# Designing a minibinder against the BON domain-containing protein of Nitrolancea hollandica Lb

Target: MPYYWTPYPYPHYYWAPFGPSYVPVTRSDAGIGTDVVNALRNDTWIDSNSINVSVDNGVVTLTGTVPNLFQKRQAGDDAWDVPGVMDVNNNLVITGS

Starting binder: SVERVRSILESIAERLRKPRISPEEVLELKRELLKIKSVLSAKVLYFFNRAIQAIEEDDPARYFHADRFKKYAATFLNEYAANQ

A model of the two together, with the target as the first chain:
């Protein structure tokens, strides 16, 4: 199991009077992806226009280009800051400025 | 135990903010983290590495990175304690 926190739905209905909806819930990949895109777009320190985001089972992958190492690191930090992110593959290529 | 993990993470967070951190203390911080690495989230490990990187590079933003680690360590501890 990739997660082990939060008191939301449990995996087994029969042992929980709370019902099947009480299972620890990892955030959806779509929700994570939206939040990562928004975090990058809202970061005034980076130009996110050439950054692509994909999410698979909580693992964020950043591809595309940035002009320098600072922006590559900043984009990685922004992705990690999103709740539910389990890992980040920062594959951004530095083009220089 | 939760208390051992808490003690180690809180000590690391405090030590990352010392005004001067020798290369020897950086190694000690890494060793301390390794004692509990198997239970830590990837997010805590990432921000620990960012905090260490800032110290090693003499980054003027090192205190920001130390405080970000502290925030995520605290969040992790709350979740870890709830799941024990």
């Amino acid at each position: 199991m990739p997660y082990y926190w939060t008191p939301y739905p449990y995996p087994h209905y029969y042992w929980a009077p709370f019902g099947p909806s009480y299972v620890p819930v990892t955030r959806s990949d779509a929700g994570i992806g939206t939040d990562v895109v928004n975090a990058l777009r809202n970061d005034t320190w980076i130009d996110s226009n050439s950054i692509n985001v994909s999410v698979d089972n909580g693992v964020v992958t950043l591809t595309g280009t940035v002009p320098n190492l600072f922006q590559k690191r900043q984009a990685g930090d922004d992705a990690w800051d999103v709740p539910g992110v389990m890992d980040v593959n920062n594959n951004l290529v530095i083009t220089g400025s | 135990s939760v208390e051992r993990v808490r003690s180690i993470l809180e000590s690391i967070a405090e030590r990352l903010r010392k005004p001067r951190i020798s290369p020897e203390e950086v190694l000690e911080l890494k060793r301390e983290l390794l004692k509990i690495k198997s239970v830590l989230s990837a997010k805590v490990l990432y921000f620990f590495n960012r905090a260490i990187q800032a110290i090693e590079e003499d980054d003027p933003a090192r205190y920001f990175h130390a405080d970000r680690f502290k925030k995520y360590a605290a969040t992790f501890l709350n979740e870890y304690a709830a799941n024990q």

All structures and binding effects here come from computation rather than measurement.

## Step 1: K43H+Y46K+F47R

The predicted interaction between the target and the K43H+Y46K+F47R variant suffers badly. In the starting binder, these three helix 3 residues all lie against target W80. K43 also hydrogen bonds to the target backbone at W80 and V82, and Y46 to target D77. The variant has no reliable docked position. Trading two aromatic rings for charged chains plausibly strips the tryptophan of its partners, though the three effects can't be separated.

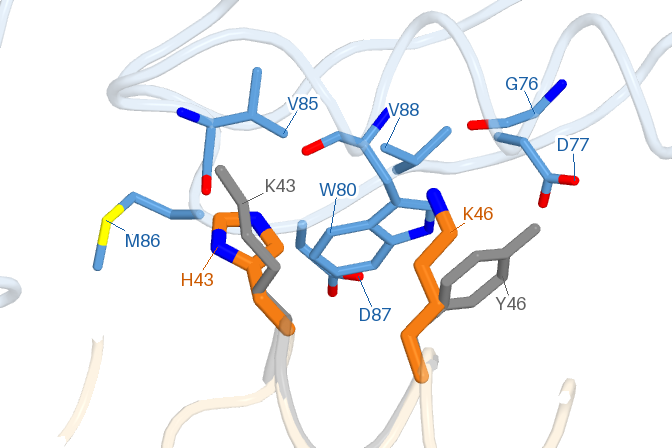
Y46K and K43H overlaid on the earlier pose near target D77, W80 and V85, with old side chains gray, new ones orange and target residues blue. Each close-up shows one of several predicted models, with close polar atoms joined by dashes; the text goes by what most predictions agree on, which may be fewer bonds.

## Step 2: K43L+F47E

Next comes K43L+F47E, and the result is predicted to be a far looser binder than the running best, which is still the starting design. No dependable complex emerges. Leucine has no amine to donate hydrogen bonds to the target backbone, and glutamate would put a negative charge beside target W80 and near the acidic D77 and D81. Either could be responsible.

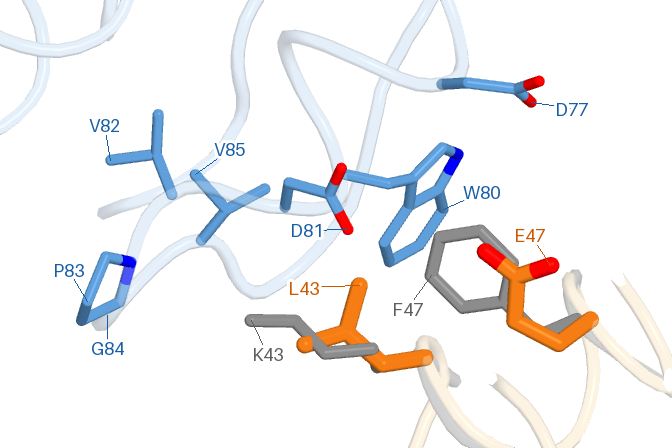
K43L and F47E overlaid on the earlier pose near target D77, W80, D81 and V82.

## Step 3: Y46Q+E57S

When you put Y46Q+E57S into the binder, predicted affinity falls sharply, and the docking becomes uncertain. Glutamine can hydrogen bond, but it lacks the flat ring that Y46 rests against target D77 and W80. Serine, farther along helix 3, can't reproduce the salt bridge from E57 to target R73.

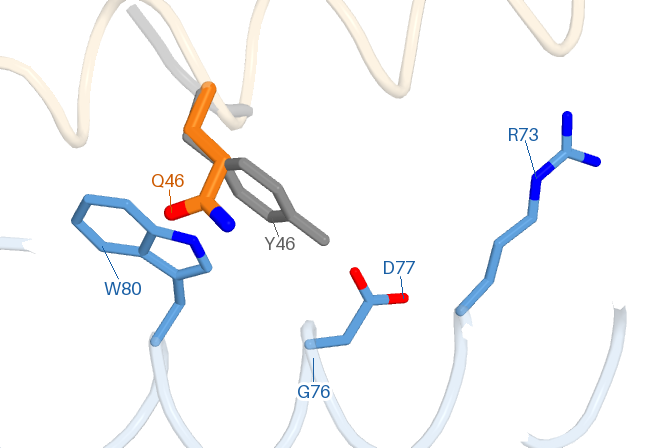
Y46Q overlaid on the earlier pose near target R73, D77 and W80.

## Step 4: V39I+K43A+R68G

With V39I+K43A+R68G, modelled binding weakens greatly, leaving no trustworthy pose. Binder V39, in helix 2, has no lasting target contact, so the other two are likelier causes. Alanine gives up K43's hydrogen bonds to the target backbone. Glycine removes R68's salt bridge to target D77 and may also loosen helix 4.

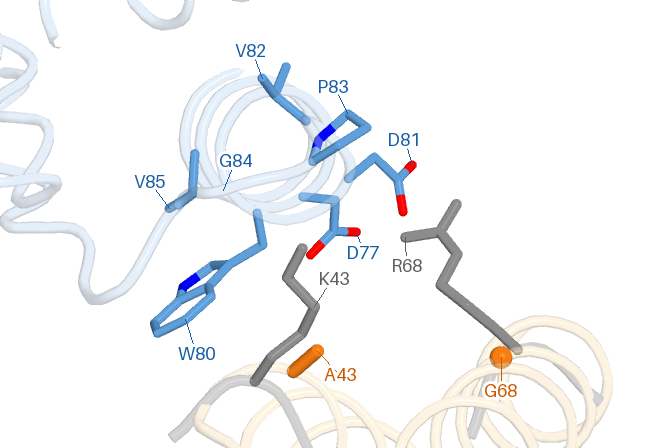
K43A and R68G overlaid on the earlier pose near target D77, W80 and V82.

## Step 5: Q53E+F64K

Following Q53E+F64K, this binder is predicted to bind the target more strongly. In helix 3, Q53 simply lies against target R73, whereas E53 forms a salt bridge with it. An extra acid makes sense here, since the binder's own R50 sits close to that arginine and like charges repel.

Position 64, in helix 4, makes no steady contact either way. The binder also shifts, and its R68 lets go of target D77. The new salt bridge is the likeliest source of the gain, but it isn't tested alone. Both substitutions go into the running best.

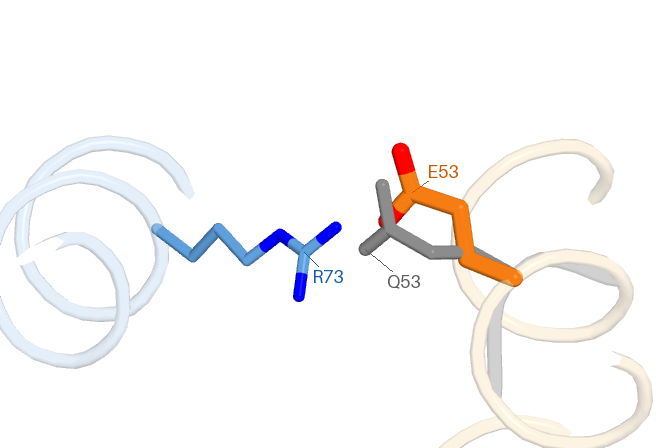
Q53E beside target R73, with the old binder overlaid on the new pose.

## Step 6: Y63F+Y72H

Swap in Y63F+Y72H and you end up with a stronger predicted binder. Both sit in helix 4. Position 63 stays out of steady contact, and H72 does what Y72 did, lying against target D81 and hydrogen bonding to it.

The difference shows up elsewhere. The pose adjusts, binder R68 gains salt bridges to target D77 and D78, and binder K71 gains one to D81. Perhaps the smaller histidine lets helix 4 settle against this acidic patch, though Y63F could contribute. The pair is carried forward.

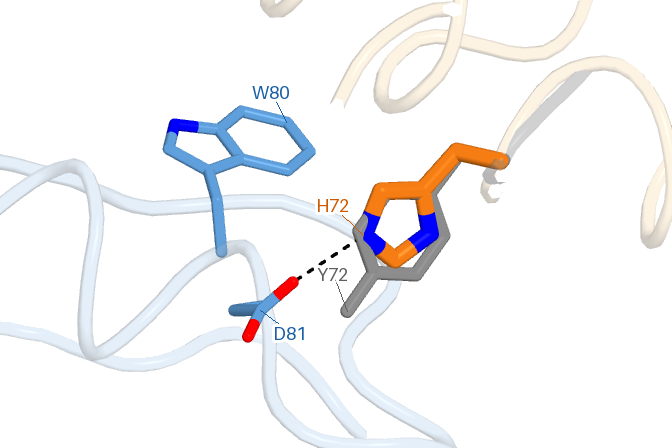
Y72H near target W80 and D81, with the old binder overlaid on the new pose.

## Step 7: N78L+E79Q

The computed interaction between the target and the N78L+E79Q variant is essentially unaffected. Near the end of helix 4, N78 only grazes target T6, and E79 has no regular partner. L78 now rests against target Y22, and Q79 against target P24. These peripheral contacts apparently add little on balance, and neither substitution is kept.

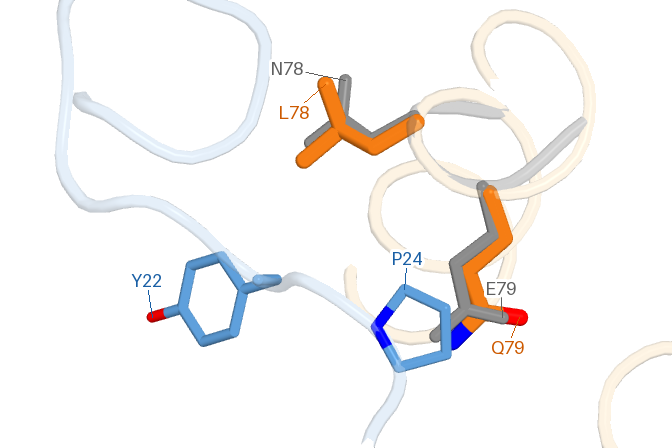
N78L and E79Q near target Y22 and P24, with the old binder overlaid on the new pose.

## Step 8: K43R+E79I

K43R+E79I gives a design expected to bind more loosely than the running best. Arginine keeps the lysine's hydrogen bonds to the target backbone at W80 and V82 and adds one at V85, but it no longer nestles against V85. Binder position 79 has no steady contact before or after.

The binder moves, and its K71 loses the salt bridge to target D81. The bulkier arginine may fit this loop only at a cost to the neighbors, although E79I can't be ruled out.

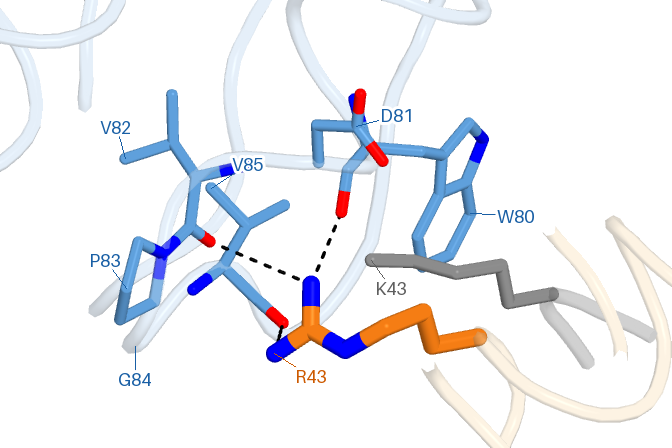
K43R near target W80, V82 and V85.

## Step 9: Y46L+E57P+R68E

Put Y46L+E57P+R68E into the binder and its predicted affinity plunges, with no credible placement on the target. Leucine can't make Y46's hydrogen bonds to target D77. Proline removes the salt bridge from E57 to target R73 and tends to disrupt helices. R68E reverses a charge that pairs with target D77, D78 and D81, probably turning attraction into repulsion.

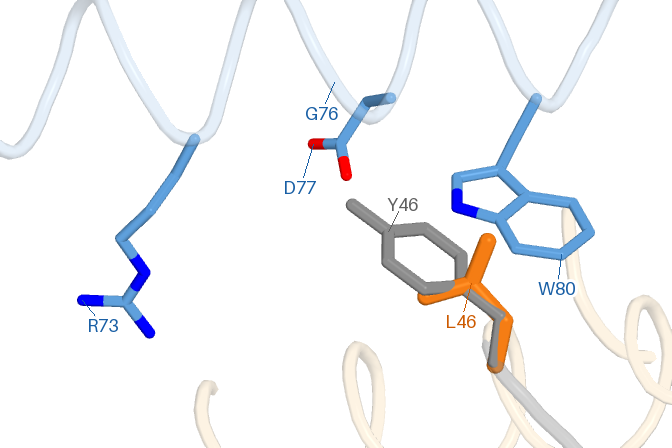
Y46L overlaid on the earlier pose near target R73, D77 and W80.

## Step 10: T75L+A82L

With T75L+A82L, predicted binding holds roughly steady. Neither helix 4 position has a consistent target contact beforehand. The pose shifts and L75 meets target Y8 and Y10, while L82 finds no partner. Leucine against tyrosine is reasonable chemistry, but as in step 7, contact with the target's N-terminal stretch brings no clear benefit. The running best is unchanged.

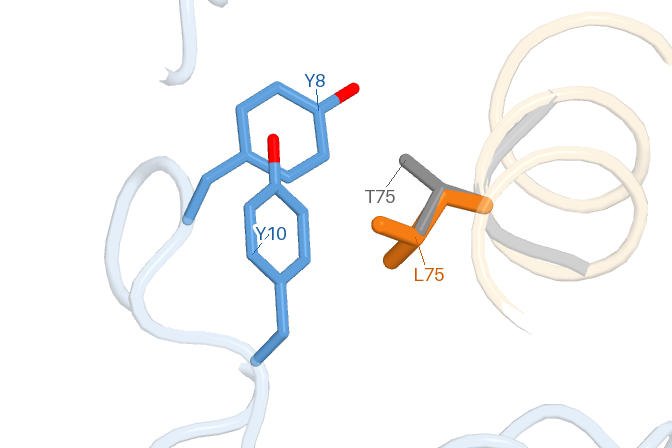
T75L near target Y8 and Y10, with the old binder overlaid on the new pose.

## Step 11: R6I+F47L+R50A

Following R6I+F47L+R50A, the binder is expected to bind much more weakly, and its position on the target can't be pinned down. Binder R6, in helix 1, has no steady target contact. F47, however, lies against target W80 and D81, and leucine keeps its hydrophobicity without its ring. Alanine at 50 relieves the repulsion with target R73 but sacrifices the salt bridge to target D77. Any relief seems to be outweighed by the combined losses.

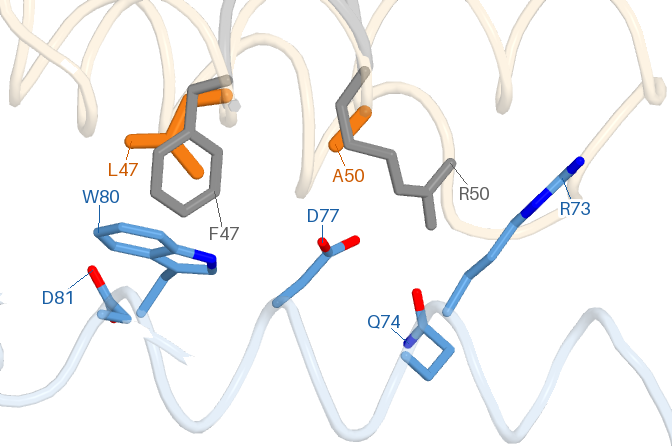
R50A and F47L near target R73, D77, W80 and D81.

## Step 12: Y46G+A74Y

Swap in Y46G+A74Y and the design becomes a much weaker binder in the prediction. Glycine erases the side chain that hydrogen bonds to target D77 and covers W80. The binder docks in a different way, with G46 only brushing target P9 and Y10. The new tyrosine at 74, in helix 4, has no more steady contact than the alanine did, so the loss of Y46 is the natural suspect.

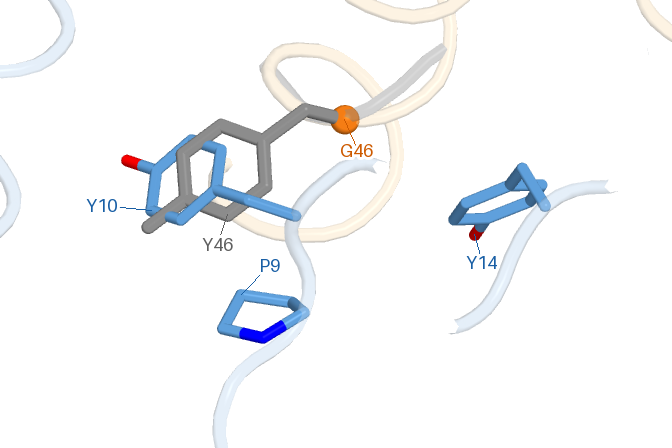
Y46G near target P9, Y10 and Y14, with the old binder overlaid on the new pose.

## Step 13: E14V+K43L+E79D

The modelled interaction between the target and the E14V+K43L+E79D variant suffers severely, and no convincing complex forms. Binder E14, in helix 1, only skims target Y4, and E79 has no steady contact. That points to K43L, this time with F47 intact. Leucine might manage the lysine's nonpolar contact with target W80 and V85, but not its hydrogen bonds to the backbone.

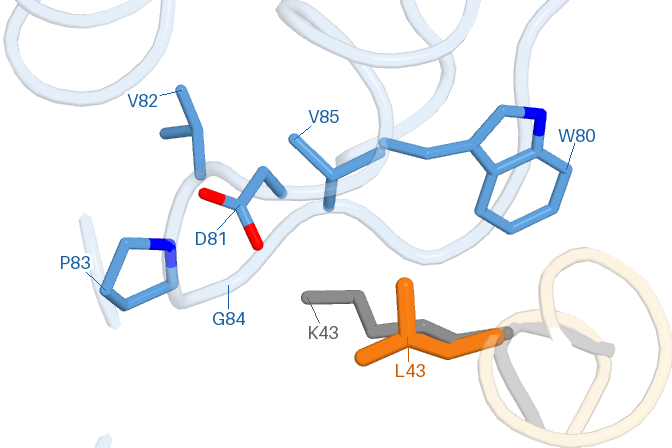
K43L overlaid on the earlier pose near target W80, V82 and V85.

## Step 14: R50L+K70E

The next design carries R50L+K70E, and it is predicted to be a looser binder than the running best. L50 still touches target D77, but without the arginine's salt bridge. In helix 4, the previously unengaged position 70 now contacts target Y14 and hydrogen bonds to W15.

As the pose shifts, binder D67 also engages target Y14, and K43 adds a hydrogen bond to the V85 backbone. However, binder E57 loses its salt bridge to target R73, and binder R68 loses its bridge to D77. The new contacts seem a poor trade for those charge pairs.

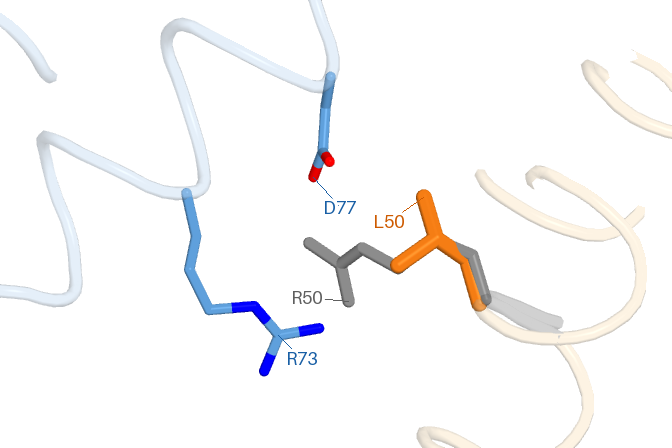
R50L near target R73 and D77, with the old binder overlaid on the new pose.

## Step 15: F47V+L77V

When F47V+L77V goes into the binder, computed affinity falls. Valine at 47 no longer keeps up the phenylalanine's contact with target W80 and D81, presumably because it is too short. Binder position 77, in helix 4, has no steady contact in either form. In the shifted pose, binder R68 leans against target D77 but loses its salt bridge to D78, and binder K71 loses its bridge to D81. The ring at 47 may therefore help seat helix 4 too.

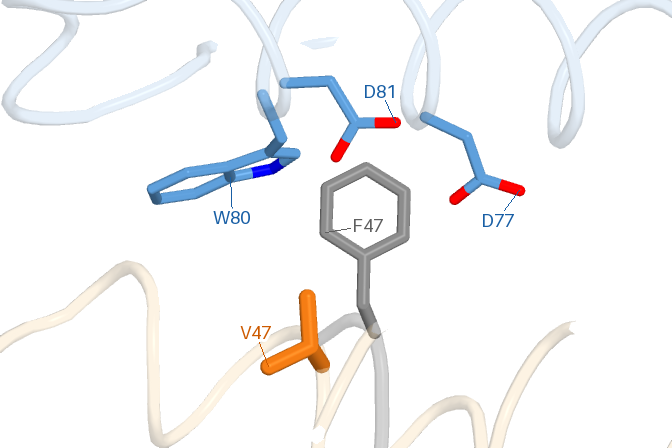
F47V near target D77, W80 and D81.

## Step 16: Y46G+A82G

With Y46G+A82G, predicted binding weakens drastically. Binder position 82 lacks steady contact as either alanine or glycine. As in step 12, the binder adopts another pose, and G46 trades the tyrosine's hold on target D77 and W80 for a faint touch of P9, Y10 and P11. The same result with a different companion substitution strengthens the case that Y46 anchors the binder.

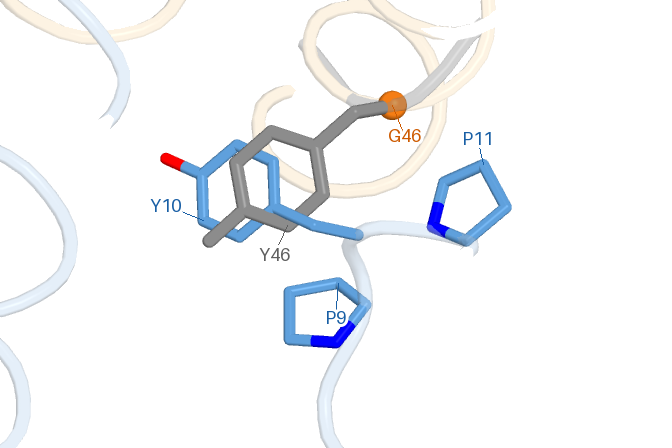
Y46G near target P9, Y10 and P11, with the old binder overlaid on the new pose.

## Step 17: A42K+H65L+N78A

Following A42K+H65L+N78A, the binder is predicted to hold the target more strongly. In helix 3, A42 touches only target W80. Lysine keeps that contact and reaches on to form a salt bridge with D87 on a target strand, which suits its long nonpolar stem and charged tip.

In helix 4, position 65 grazes target D77 before and after, and position 78 trades a light touch on target T6 for one on Y22. The pose shifts, with binder R68 settling against target D81 and giving up its bridge to D77. K42 is the most plausible contributor, though it isn't isolated. All three substitutions are kept.

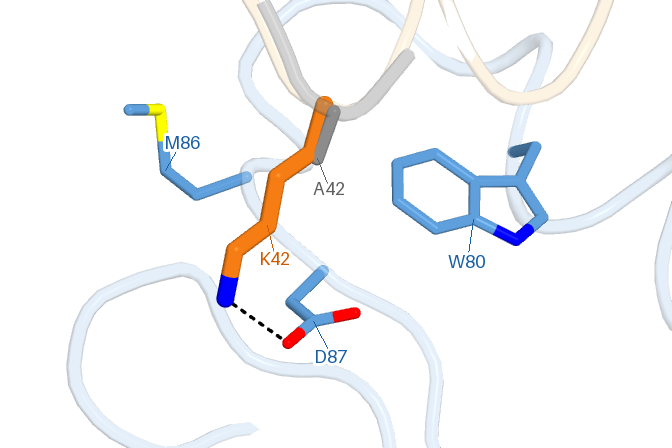
A42K near target W80, M86 and D87.

## Step 18: K43N+Y46R+A78Q

Swap in K43N+Y46R+A78Q and you get a far weaker predicted binder, with no well-defined pose. Asparagine is probably too short to reach the target backbone as K43 does. Arginine at 46 could in principle pair with target D77, but it may not match the tyrosine's fit against W80. Binder position 78 is marginal to the interface and seems the least likely cause.

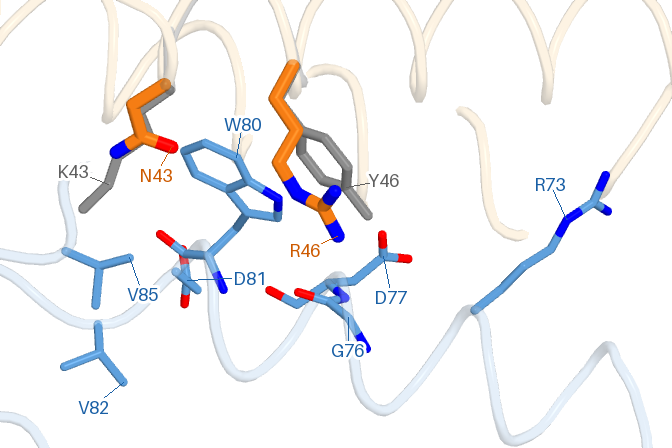
K43N and Y46R overlaid on the earlier pose near target D77, W80 and V82.

## Step 19: E57Q+H72K

The predicted interaction between the target and the E57Q+H72K variant suffers. Glutamine has the shape of E57 without its charge, and the salt bridge to target R73 fades to a slight touch. K72 looks good locally, with a salt bridge to target D81 and a hydrogen bond to its backbone. But binder K71 loses its own bridge to D81, so the new lysine may merely replace its neighbor while the loss at R73 goes uncompensated.

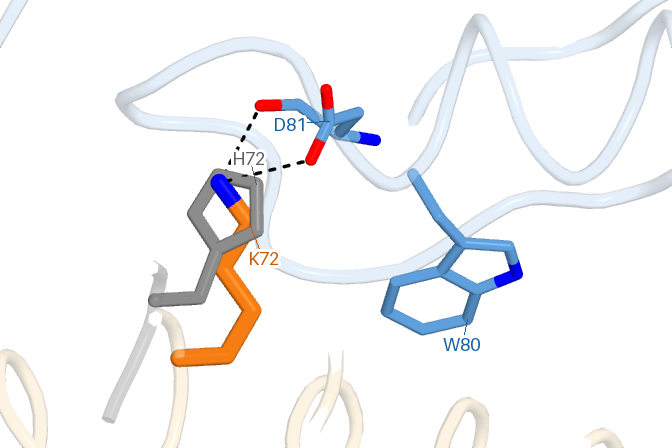
H72K near target W80 and D81.

## The final design

The best design overall comes from step 17 and carries A42K+Q53E+Y63F+F64K+H65L+Y72H+N78A. It is predicted to bind far better than the starting design, with a confidently modelled interface.

Final binder: SVERVRSILESIAERLRKPRISPEEVLELKRELLKIKSVLSKKVLYFFNRAIEAIEEDDPARFKLADRFKKHAATFLAEYAANQ

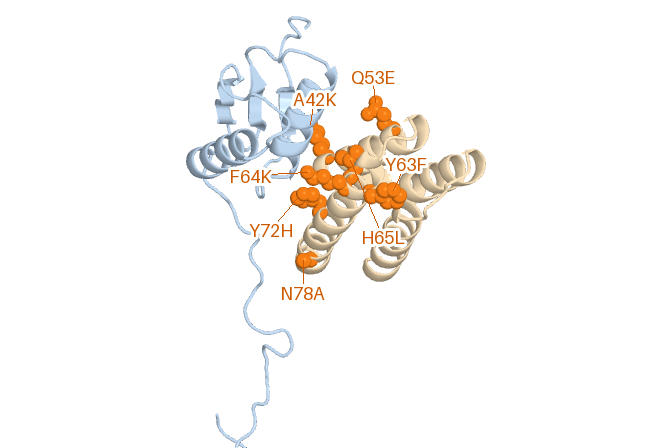
The whole final complex, with the target pale blue, the binder pale orange and side chains that differ from the start as orange spheres.

## What this target wants from a binder

The predictions favor a binder that surrounds target W80 from helix 3. That means lysine at 43 to hydrogen bond to the target backbone, tyrosine at 46 to cover W80 and hydrogen bond to D77, and phenylalanine at 47 against W80 and D81. Every variant that changes one of these is predicted to bind worse, though each carries other substitutions too. Lysine at 42 extends this patch to target D87.

Around that core, they favor matched charges. Binder E53 and E57 pair with target R73. Binder R50 pairs with target D77, R68 with D78 and D81, and K71 with D81. A neutral hydrogen bonder such as histidine at 72 appears to leave D81 available to K71.

Avoid removing the rings at 46 and 47, replacing K43 even with arginine, or neutralizing or reversing the charges at 50, 57 and 68. Extra contacts with the target's N-terminal stretch bring no predicted gain in these designs, so the models give little reason to pursue them at the expense of the core or its salt bridges.